# Designing a nanobody against the KH-like domain of Der

The target is the KH-like domain of the GTPase Der from Thermodesulfovibrio yellowstonii.

Target sequence: KRVSTSELNRLFSEKLKDVIMSSHGKELKFYYITQVNVAPPTFVVFVNDQSAVKQHHIKFIEKLLRETFHFKFSPINIKIKQRK

Starting nanobody, numbered sequentially along the chain: QVQLQESGGGLVQAGGSLRLSCAASGTSATILLMGWYRQAPGKEREFVAAISLDGRTMYADSVKGRFTISRDNAKNTVYLQMNSLKPEDTAVYYCAVDTYDARTDELDDYWGQGTQVTVSS

Here is the predicted structure of the unmutated complex.
Amino acid sequence: KRVSTSELNRLFSEKLKDVIMSSHGKELKFYYITQVNVAPPTFVVFVNDQSAVKQHHIKFIEKLLRETFHFKFSPINIKIKQRK
Amino acid sequence: QVQLQESGGGLVQAGGSLRLSCAASGTSATILLMGWYRQAPGKEREFVAAISLDGRTMYADSVKGRFTISRDNAKNTVYLQMNSLKPEDTAVYYCAVDTYDARTDELDDYWGQGTQVTVSS
């Protein structure tokens, strides 16, 4: 199952507009998401600061993808890449 | 190994224009992002612009409205059109690409050697 990049990024802008402030007042920003594999479904998320990404951010993204695009019972791989 | 071939730098007067190009070769991996960073002497390298495989663009605030990034996916080439250049745009500009290889499930990034852009007053 493959989800279009445009739908992924629309979902991100709608559901991830609340950012979590990191130490020193910097915010965590999610720039871009795309699906790079289908078996298993694998997504790359580009962020401003990889060290600011915590497990609860990843679990939130996973839950959002499962609910929105119906990825029941399959593992979902989420990879984080920093882009400043 | 991914090879990046940068071109288009040089000396230009303030208010002028330059167009940078960077061609990527030597990989079967998917090139997710292509972009440009720059580094002036004595300063940290800073983000300039990036473009995704599907055409989504991202710009640093300092260059919005003056620089335009584009990408030719058939040639694996990224371009940066730099207009209304200012002396503070003087820097070495580095091409950077981010790849995903589905066979190894690996993300990587690759950097060019840099091309000098000098803007005189």

Every structure and binding outcome here is a prediction drawn from a computed model of the interface, and none is measured.

## CDR3 and the target's strands

The binder's Y100, in CDR3, rests against target V36 and K79. Does Y100K impair binding? Yes, predicted binding is severely impaired, and the variant cannot be placed reliably on the target. Lysine removes a broad ring and brings a positive charge near target K79, either of which could be costly. The starting design remains the parent, the best design so far and the basis of the next round.

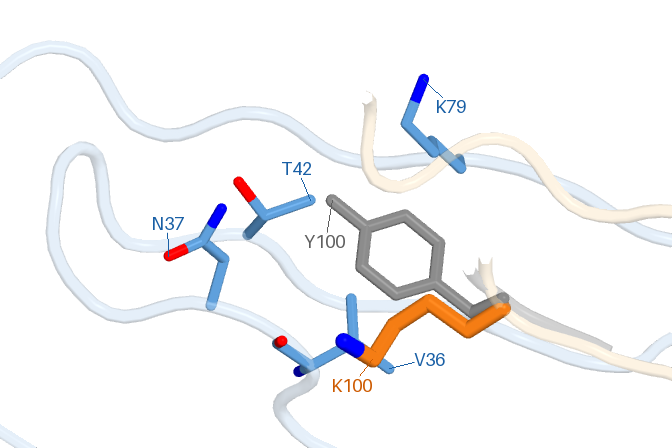
Y100K is laid onto the parent's pose beside target V36, N37, T42 and K79, with the old side chain gray, the new one orange and target residues blue. Each close-up shows one of several predicted models, with close polar atoms joined by dashes; some don't hold up in repeat predictions, and the text doesn't count them.

Following Y100G, which removes the same ring from target V36 and K79, how does the binder compare with the parent? It is predicted to bind far worse, again with no dependable docking position. Glycine adds no charge, so the simplest reading of both rounds is that the tyrosine's packing matters.

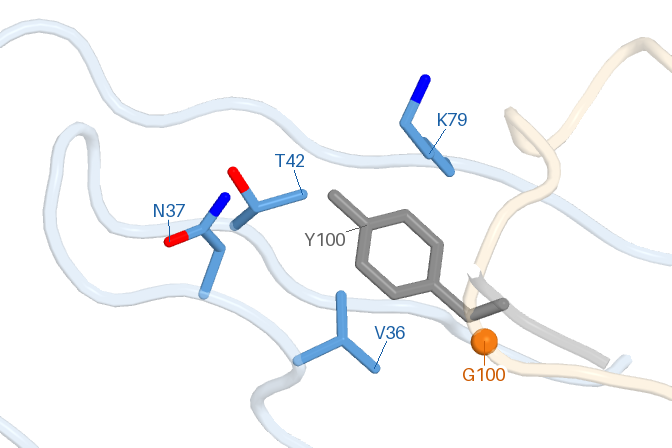
Y100G is overlaid on the parent's pose, near target V36, N37, T42 and K79.

The binder's L107 lies against target V44, K79 and K81, while A50 in CDR2 has no lasting contact with the target. Is the binder improved by A50S together with L107A? It appears not; predicted binding worsens. S50 still has no steady partner and A107 only grazes target K81, although binder L32 and M58 pick up target T34 and Y31, respectively. Lost leucine packing is the likelier cause, but this round does not separate the substitutions.

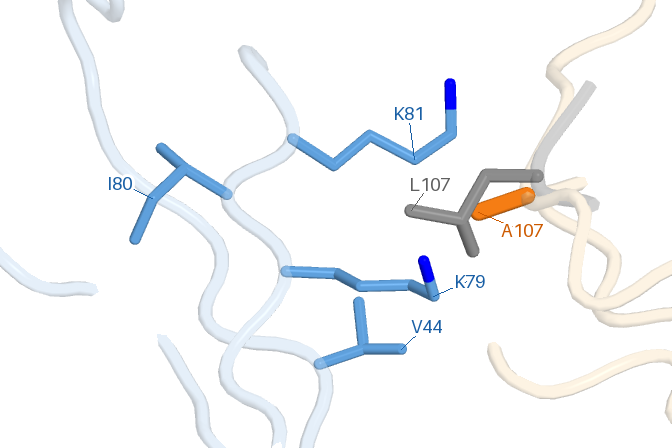
L107A is shown with target V44, K79, I80 and K81.

## CDR1 and the neighbouring loops

In CDR1, L32 touches target V36, V44 and F46, and in CDR3, D108 just brushes target K81. Would one anticipate a variant with L32Y and D108N to bind less well than the parent? No; the model anticipates better binding. The binder's new Y32 keeps the leucine's partners and adds target T34, while N108 stays peripheral.

Elsewhere, binder S52 and D54 turn from the target's own Y32 toward its T5, where D54 forms hydrogen bonds, and binder D98 leaves target F46. The larger ring plausibly covers the hydrophobic strands more fully, though D108N may contribute. Both substitutions pass into the new parent.

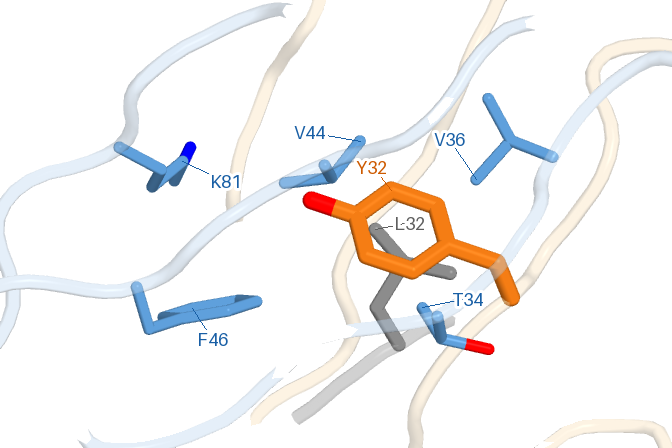
L32Y is shown among target T34, V36, V44, F46 and K81.

Binder L33 sits against target Y32 and F46, and binder D98 forms salt bridges with target K81 and R83. Do L33G and D98N together impair binding? Yes, the predicted loss is large. G33 holds no stable contact, N98 scarcely reaches target K81, and binder S52 and Y100 lose their packing against target T5 and K79, respectively. Hydrophobic contact and charge pairing disappear together, so either could be responsible.

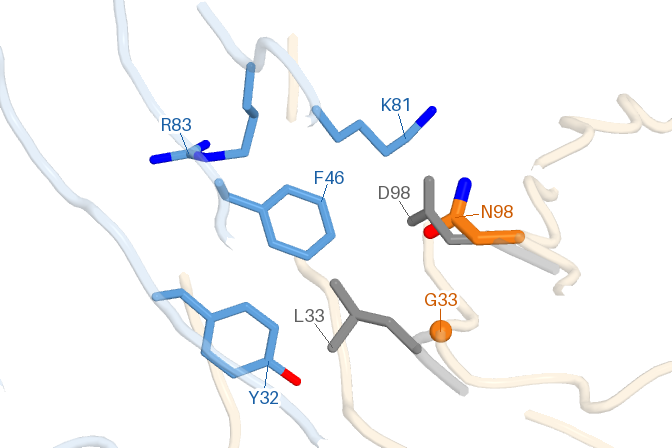
L33G and D98N appear with target Y32, F46, K81 and R83.

S52 in CDR2 leans on target T5. Following S52A, how does the binder compare with the parent? Its computed binding is much worse. A52 only skims target T5, Y32 and T34, and binder D54 no longer packs against T5. The serine hydroxyl may help position this loop, but the contacts do not fully explain so large an effect.

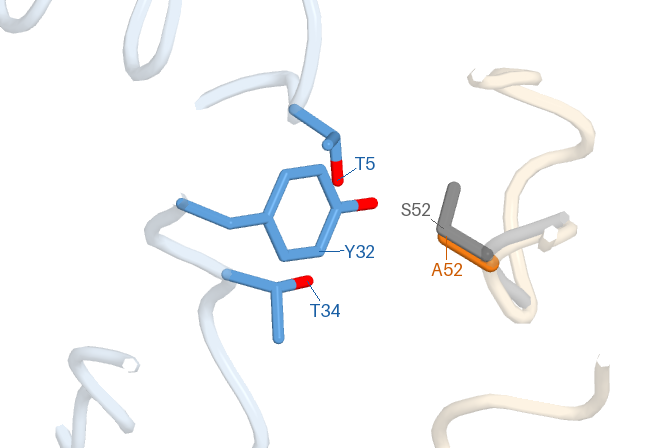
S52A is shown near target T5, Y32 and T34.

Is the binder improved by L33F, which replaces the leucine lying against target Y32 and F46? It appears not; predicted binding is about the same. F33 keeps both partners, while binder S52 loses its packing with target T5 and binder Y100 with target K79. This aromatic patch seems to accept either hydrophobic side chain without rewarding the extra bulk. The parent keeps L33.

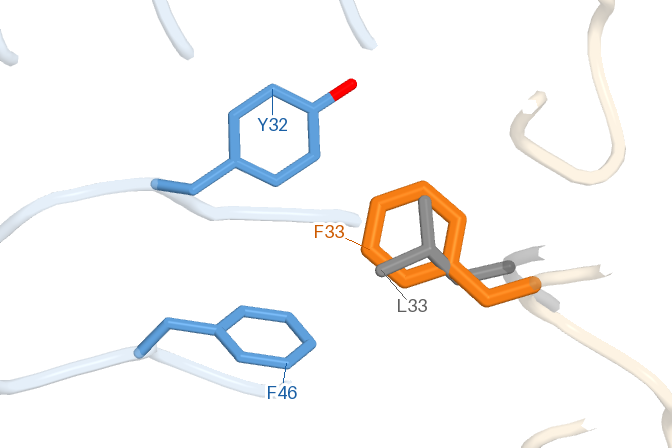
L33F is shown beside target Y32 and F46.

## The strand around target K79

Binder D105 makes a hydrogen bond to target N77, along with a backbone hydrogen bond and a salt bridge to target K79. Would one expect the D105S variant to bind less well than the parent? Yes, weaker binding is expected. S105 has no persistent contact, and the binder shifts on the target. Serine is probably too short, as well as lacking the charge, to fasten CDR3 to this strand.

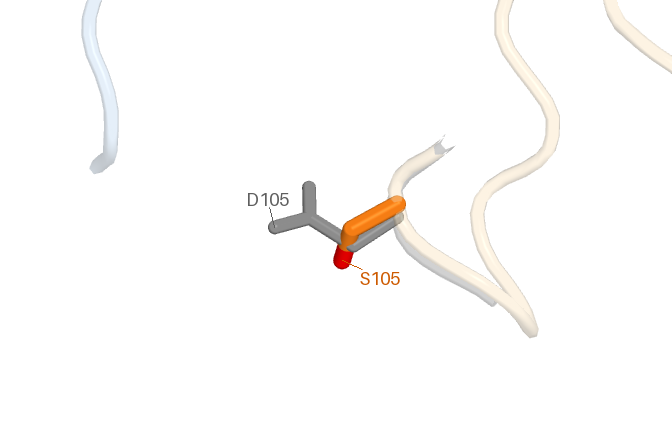
D105S is shown with the parent laid onto the variant's pose and no target residue close enough to draw.

Binder R56 touches T5 and S6 on a target helix. Does R56I impair binding when combined with D105N, at the aspartate that holds target N77 and K79? Yes, binding is impaired in the model. I56 still meets T5 and S6, but N105 keeps only the backbone hydrogen bond to K79, and binder S52 and D54 stop packing against T5. Both neutral replacements of D105 lose the salt bridge, which suggests that its charge matters, although R56I may share the cost here.

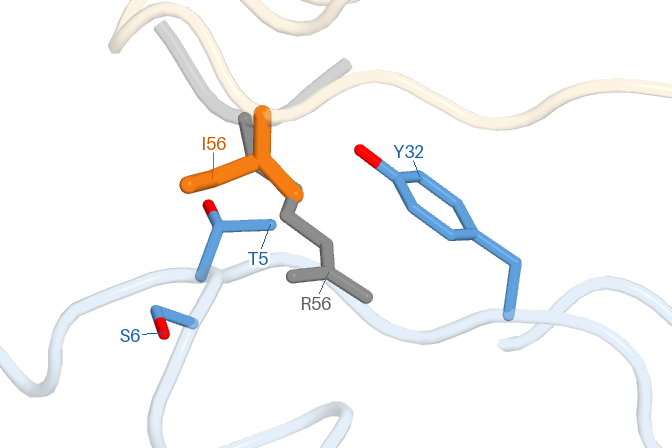
R56I is shown with target T5, S6 and Y32.

Following L107D, which replaces the leucine nestled among target V44, K79 and K81, how does the binder compare with the parent? It is predicted to bind far worse. D107 gains a hydrogen bond to target N77 and a salt bridge to K79, but the binder docks differently. Together with the round containing L107A, this suggests a need for nonpolar bulk against the valine and the lysines' hydrocarbon stems. Nearby lysines do not always call for an acid.

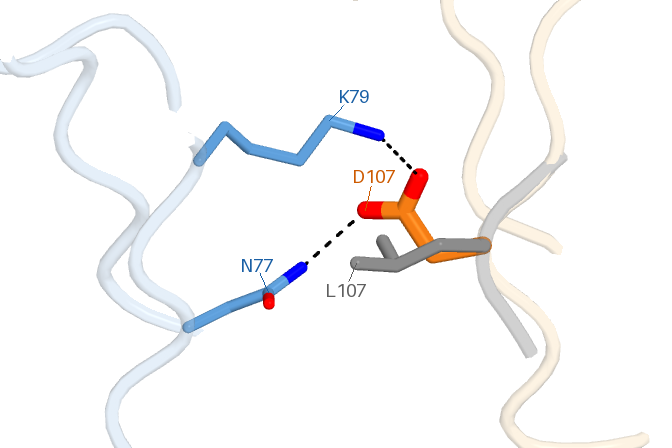
L107D appears with target N77 and K79, with the parent laid onto the variant's pose.

## The target's helix, aromatic patch and basic tail

M58 in CDR2 rests on target Y32. Is the binder improved by M58V? It appears not; modelled binding falls sharply. V58 touches target Y32 and also F46, yet binder S52 loses target T5 and binder D105 loses its hydrogen bond to target N77. The short, branched valine may reach the aromatic patch only by unsettling other parts of the interface.

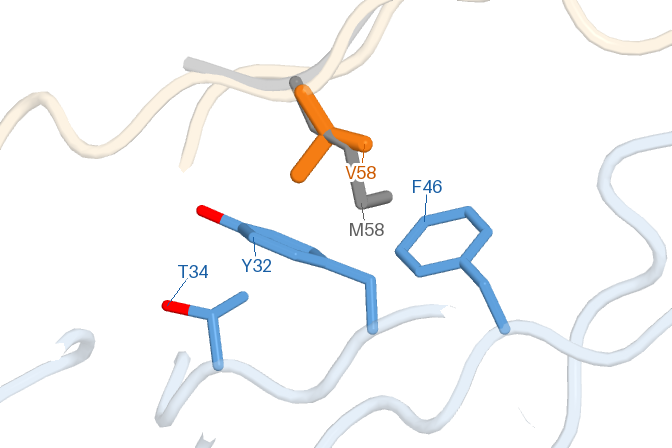
M58V is shown near target Y32, T34 and F46, with the parent superimposed on the variant's pose.

Would one anticipate D98A, which removes the binder acid paired with target K81 and R83, to weaken binding relative to the parent? Yes, weaker binding is predicted. A98 hardly touches K81. Binder Y32 gains a hydrogen bond to that lysine, but binder L33 comes away from target Y32 and F46, and binder Y100 from target K79. This substitution isolates position 98 and suggests that its salt bridges help seat the surrounding loops.

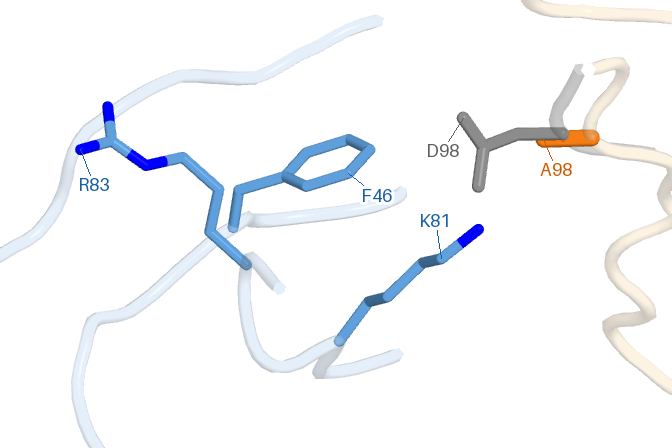
D98A is shown with target F46, K81 and R83.

Binder D54 packs against target T5 and hydrogen-bonds to its side chain and backbone. Does D54L impair binding? Yes, the model predicts a large drop. The binder shifts, L54 ends up against target Q35, V36, N37 and V38, and binder S52 and R56 both lose T5. Leucine's side chain cannot accept hydrogen bonds, which probably releases CDR2 from the start of the helix.

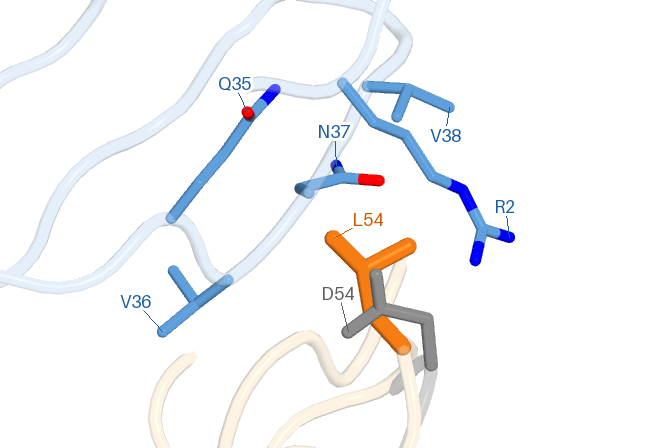
D54L appears with target R2, Q35, V36, N37 and V38, with the parent laid onto the variant's pose.

Following R56Y, at the binder arginine that touches target T5 and S6, how does the variant compare with the parent? It is predicted to bind better. Y56 keeps those partners and extends to target N9 and Y32, while the binder's framework residue F47 meets target R83. The ring appears to span helix and strand, which isoleucine does not do, and removing a positive charge may also suit this basic target. R56Y is carried into the new parent.

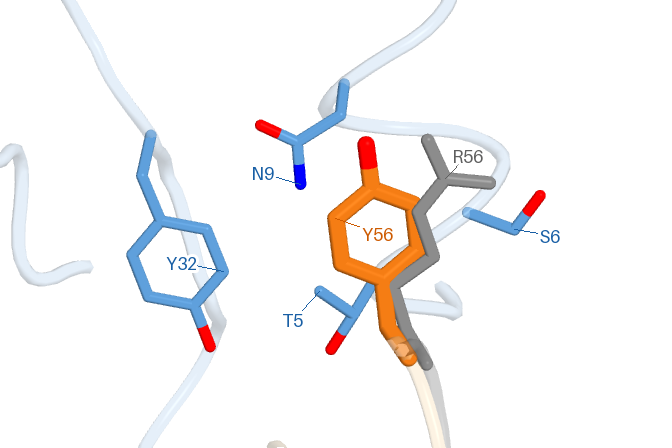
R56Y is shown with target T5, S6, N9 and Y32.

Binder Y32 covers target T34, V36, V44 and F46, and binder L33 touches target Y32 and F46. Is the binder improved by Y32L with L33M? It appears not; predicted binding is far worse. M33 retains both aromatic partners, but L32 reaches only target V36. Binder Y56 loses target Y32, and framework residues Y37 and F47 lose their packing with target K84 and R83, respectively.

New contacts from binder Y37 to target R83, and from binder D98 to target F46 and R83, do not compensate. The reduced coverage fits a preference for tyrosine at binder position 32, though L33M may also play a part.

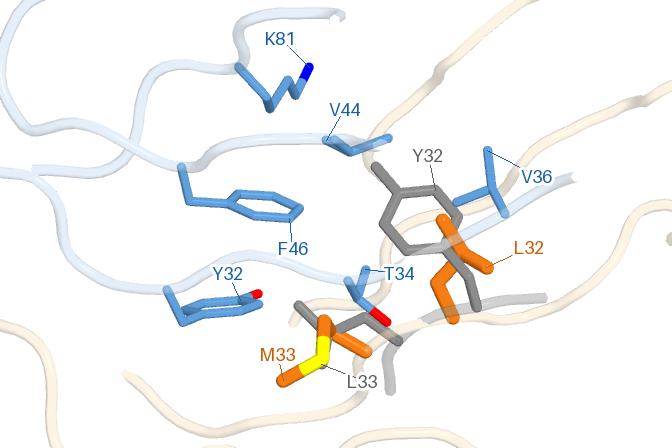
The binder's Y32L and L33M are shown with target Y32, T34, V36, V44, F46 and K81.

Would one expect D54Q, at the aspartate bonded to the side chain and backbone of target T5, to give weaker binding than the parent? Yes, weaker binding is expected. Q54 keeps a hydrogen bond to T5 but loses the backbone bond and the packing, and binder S52 also slips off T5. The penalty is milder than with leucine, plausibly because glutamine preserves part of the polar attachment.

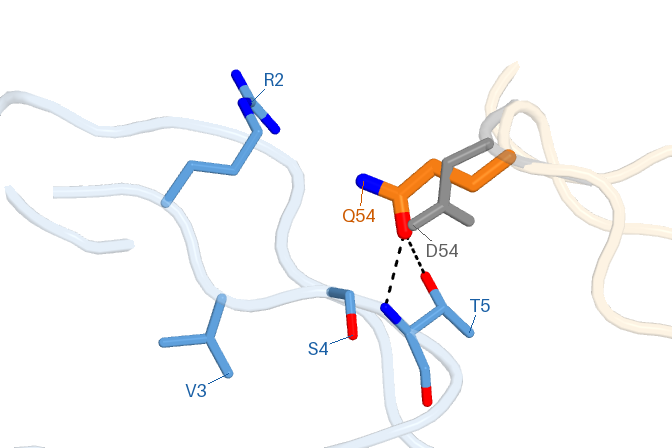
D54Q is shown beside target R2, V3, S4 and T5.

## The whole interface

The best design carries L32Y, R56Y and D108N. It is predicted to bind far better than the starting nanobody, and its interface is modelled with confidence.

Final sequence: QVQLQESGGGLVQAGGSLRLSCAASGTSATIYLMGWYRQAPGKEREFVAAISLDGYTMYADSVKGRFTISRDNAKNTVYLQMNSLKPEDTAVYYCAVDTYDARTDELNDYWGQGTQVTVSS

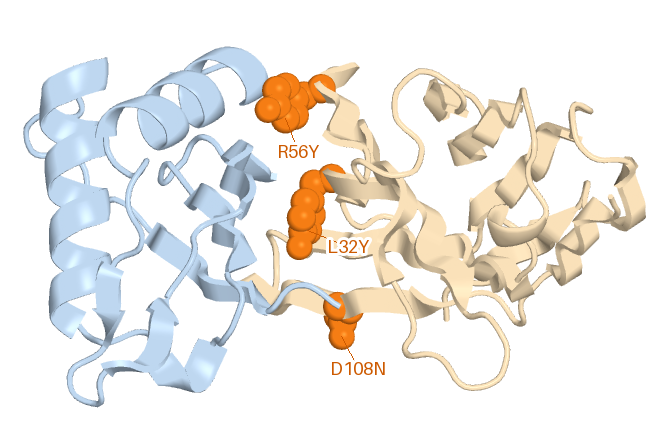
The final complex is shown with the target pale blue, the binder pale orange and the side chains changed by L32Y, R56Y and D108N as orange spheres.

Across the target's strands, the predictions favor large hydrophobic or aromatic side chains. Binder Y100 covers target V36, N37, T42 and K79, and binder L107 fits against target V44, K79 and K81. Tyrosine appears best at binder position 32, although it is only ever tested alongside another substitution. Binder position 33 accepts leucine or phenylalanine, and position 58 prefers methionine to valine against target Y32.

At the target's helix, they favor binder S52 and D54 around target T5, with binder Y56 reaching across to target Y32. Along the basic strand and tail, they favor binder acids: D105 for target N77 and K79, and D98 for target K81 and a nearby basic residue, K84 in the final model. Binder D109 and framework residues Y37, F47 and W111 also meet this end of the target, but are untested.

The predictions argue against shrinking or charging binder positions 100 and 107, neutralizing D54, D98 or D105, and removing the hydroxyl of S52. They favor substitutions that widen a residue's existing contacts while keeping the binder in place.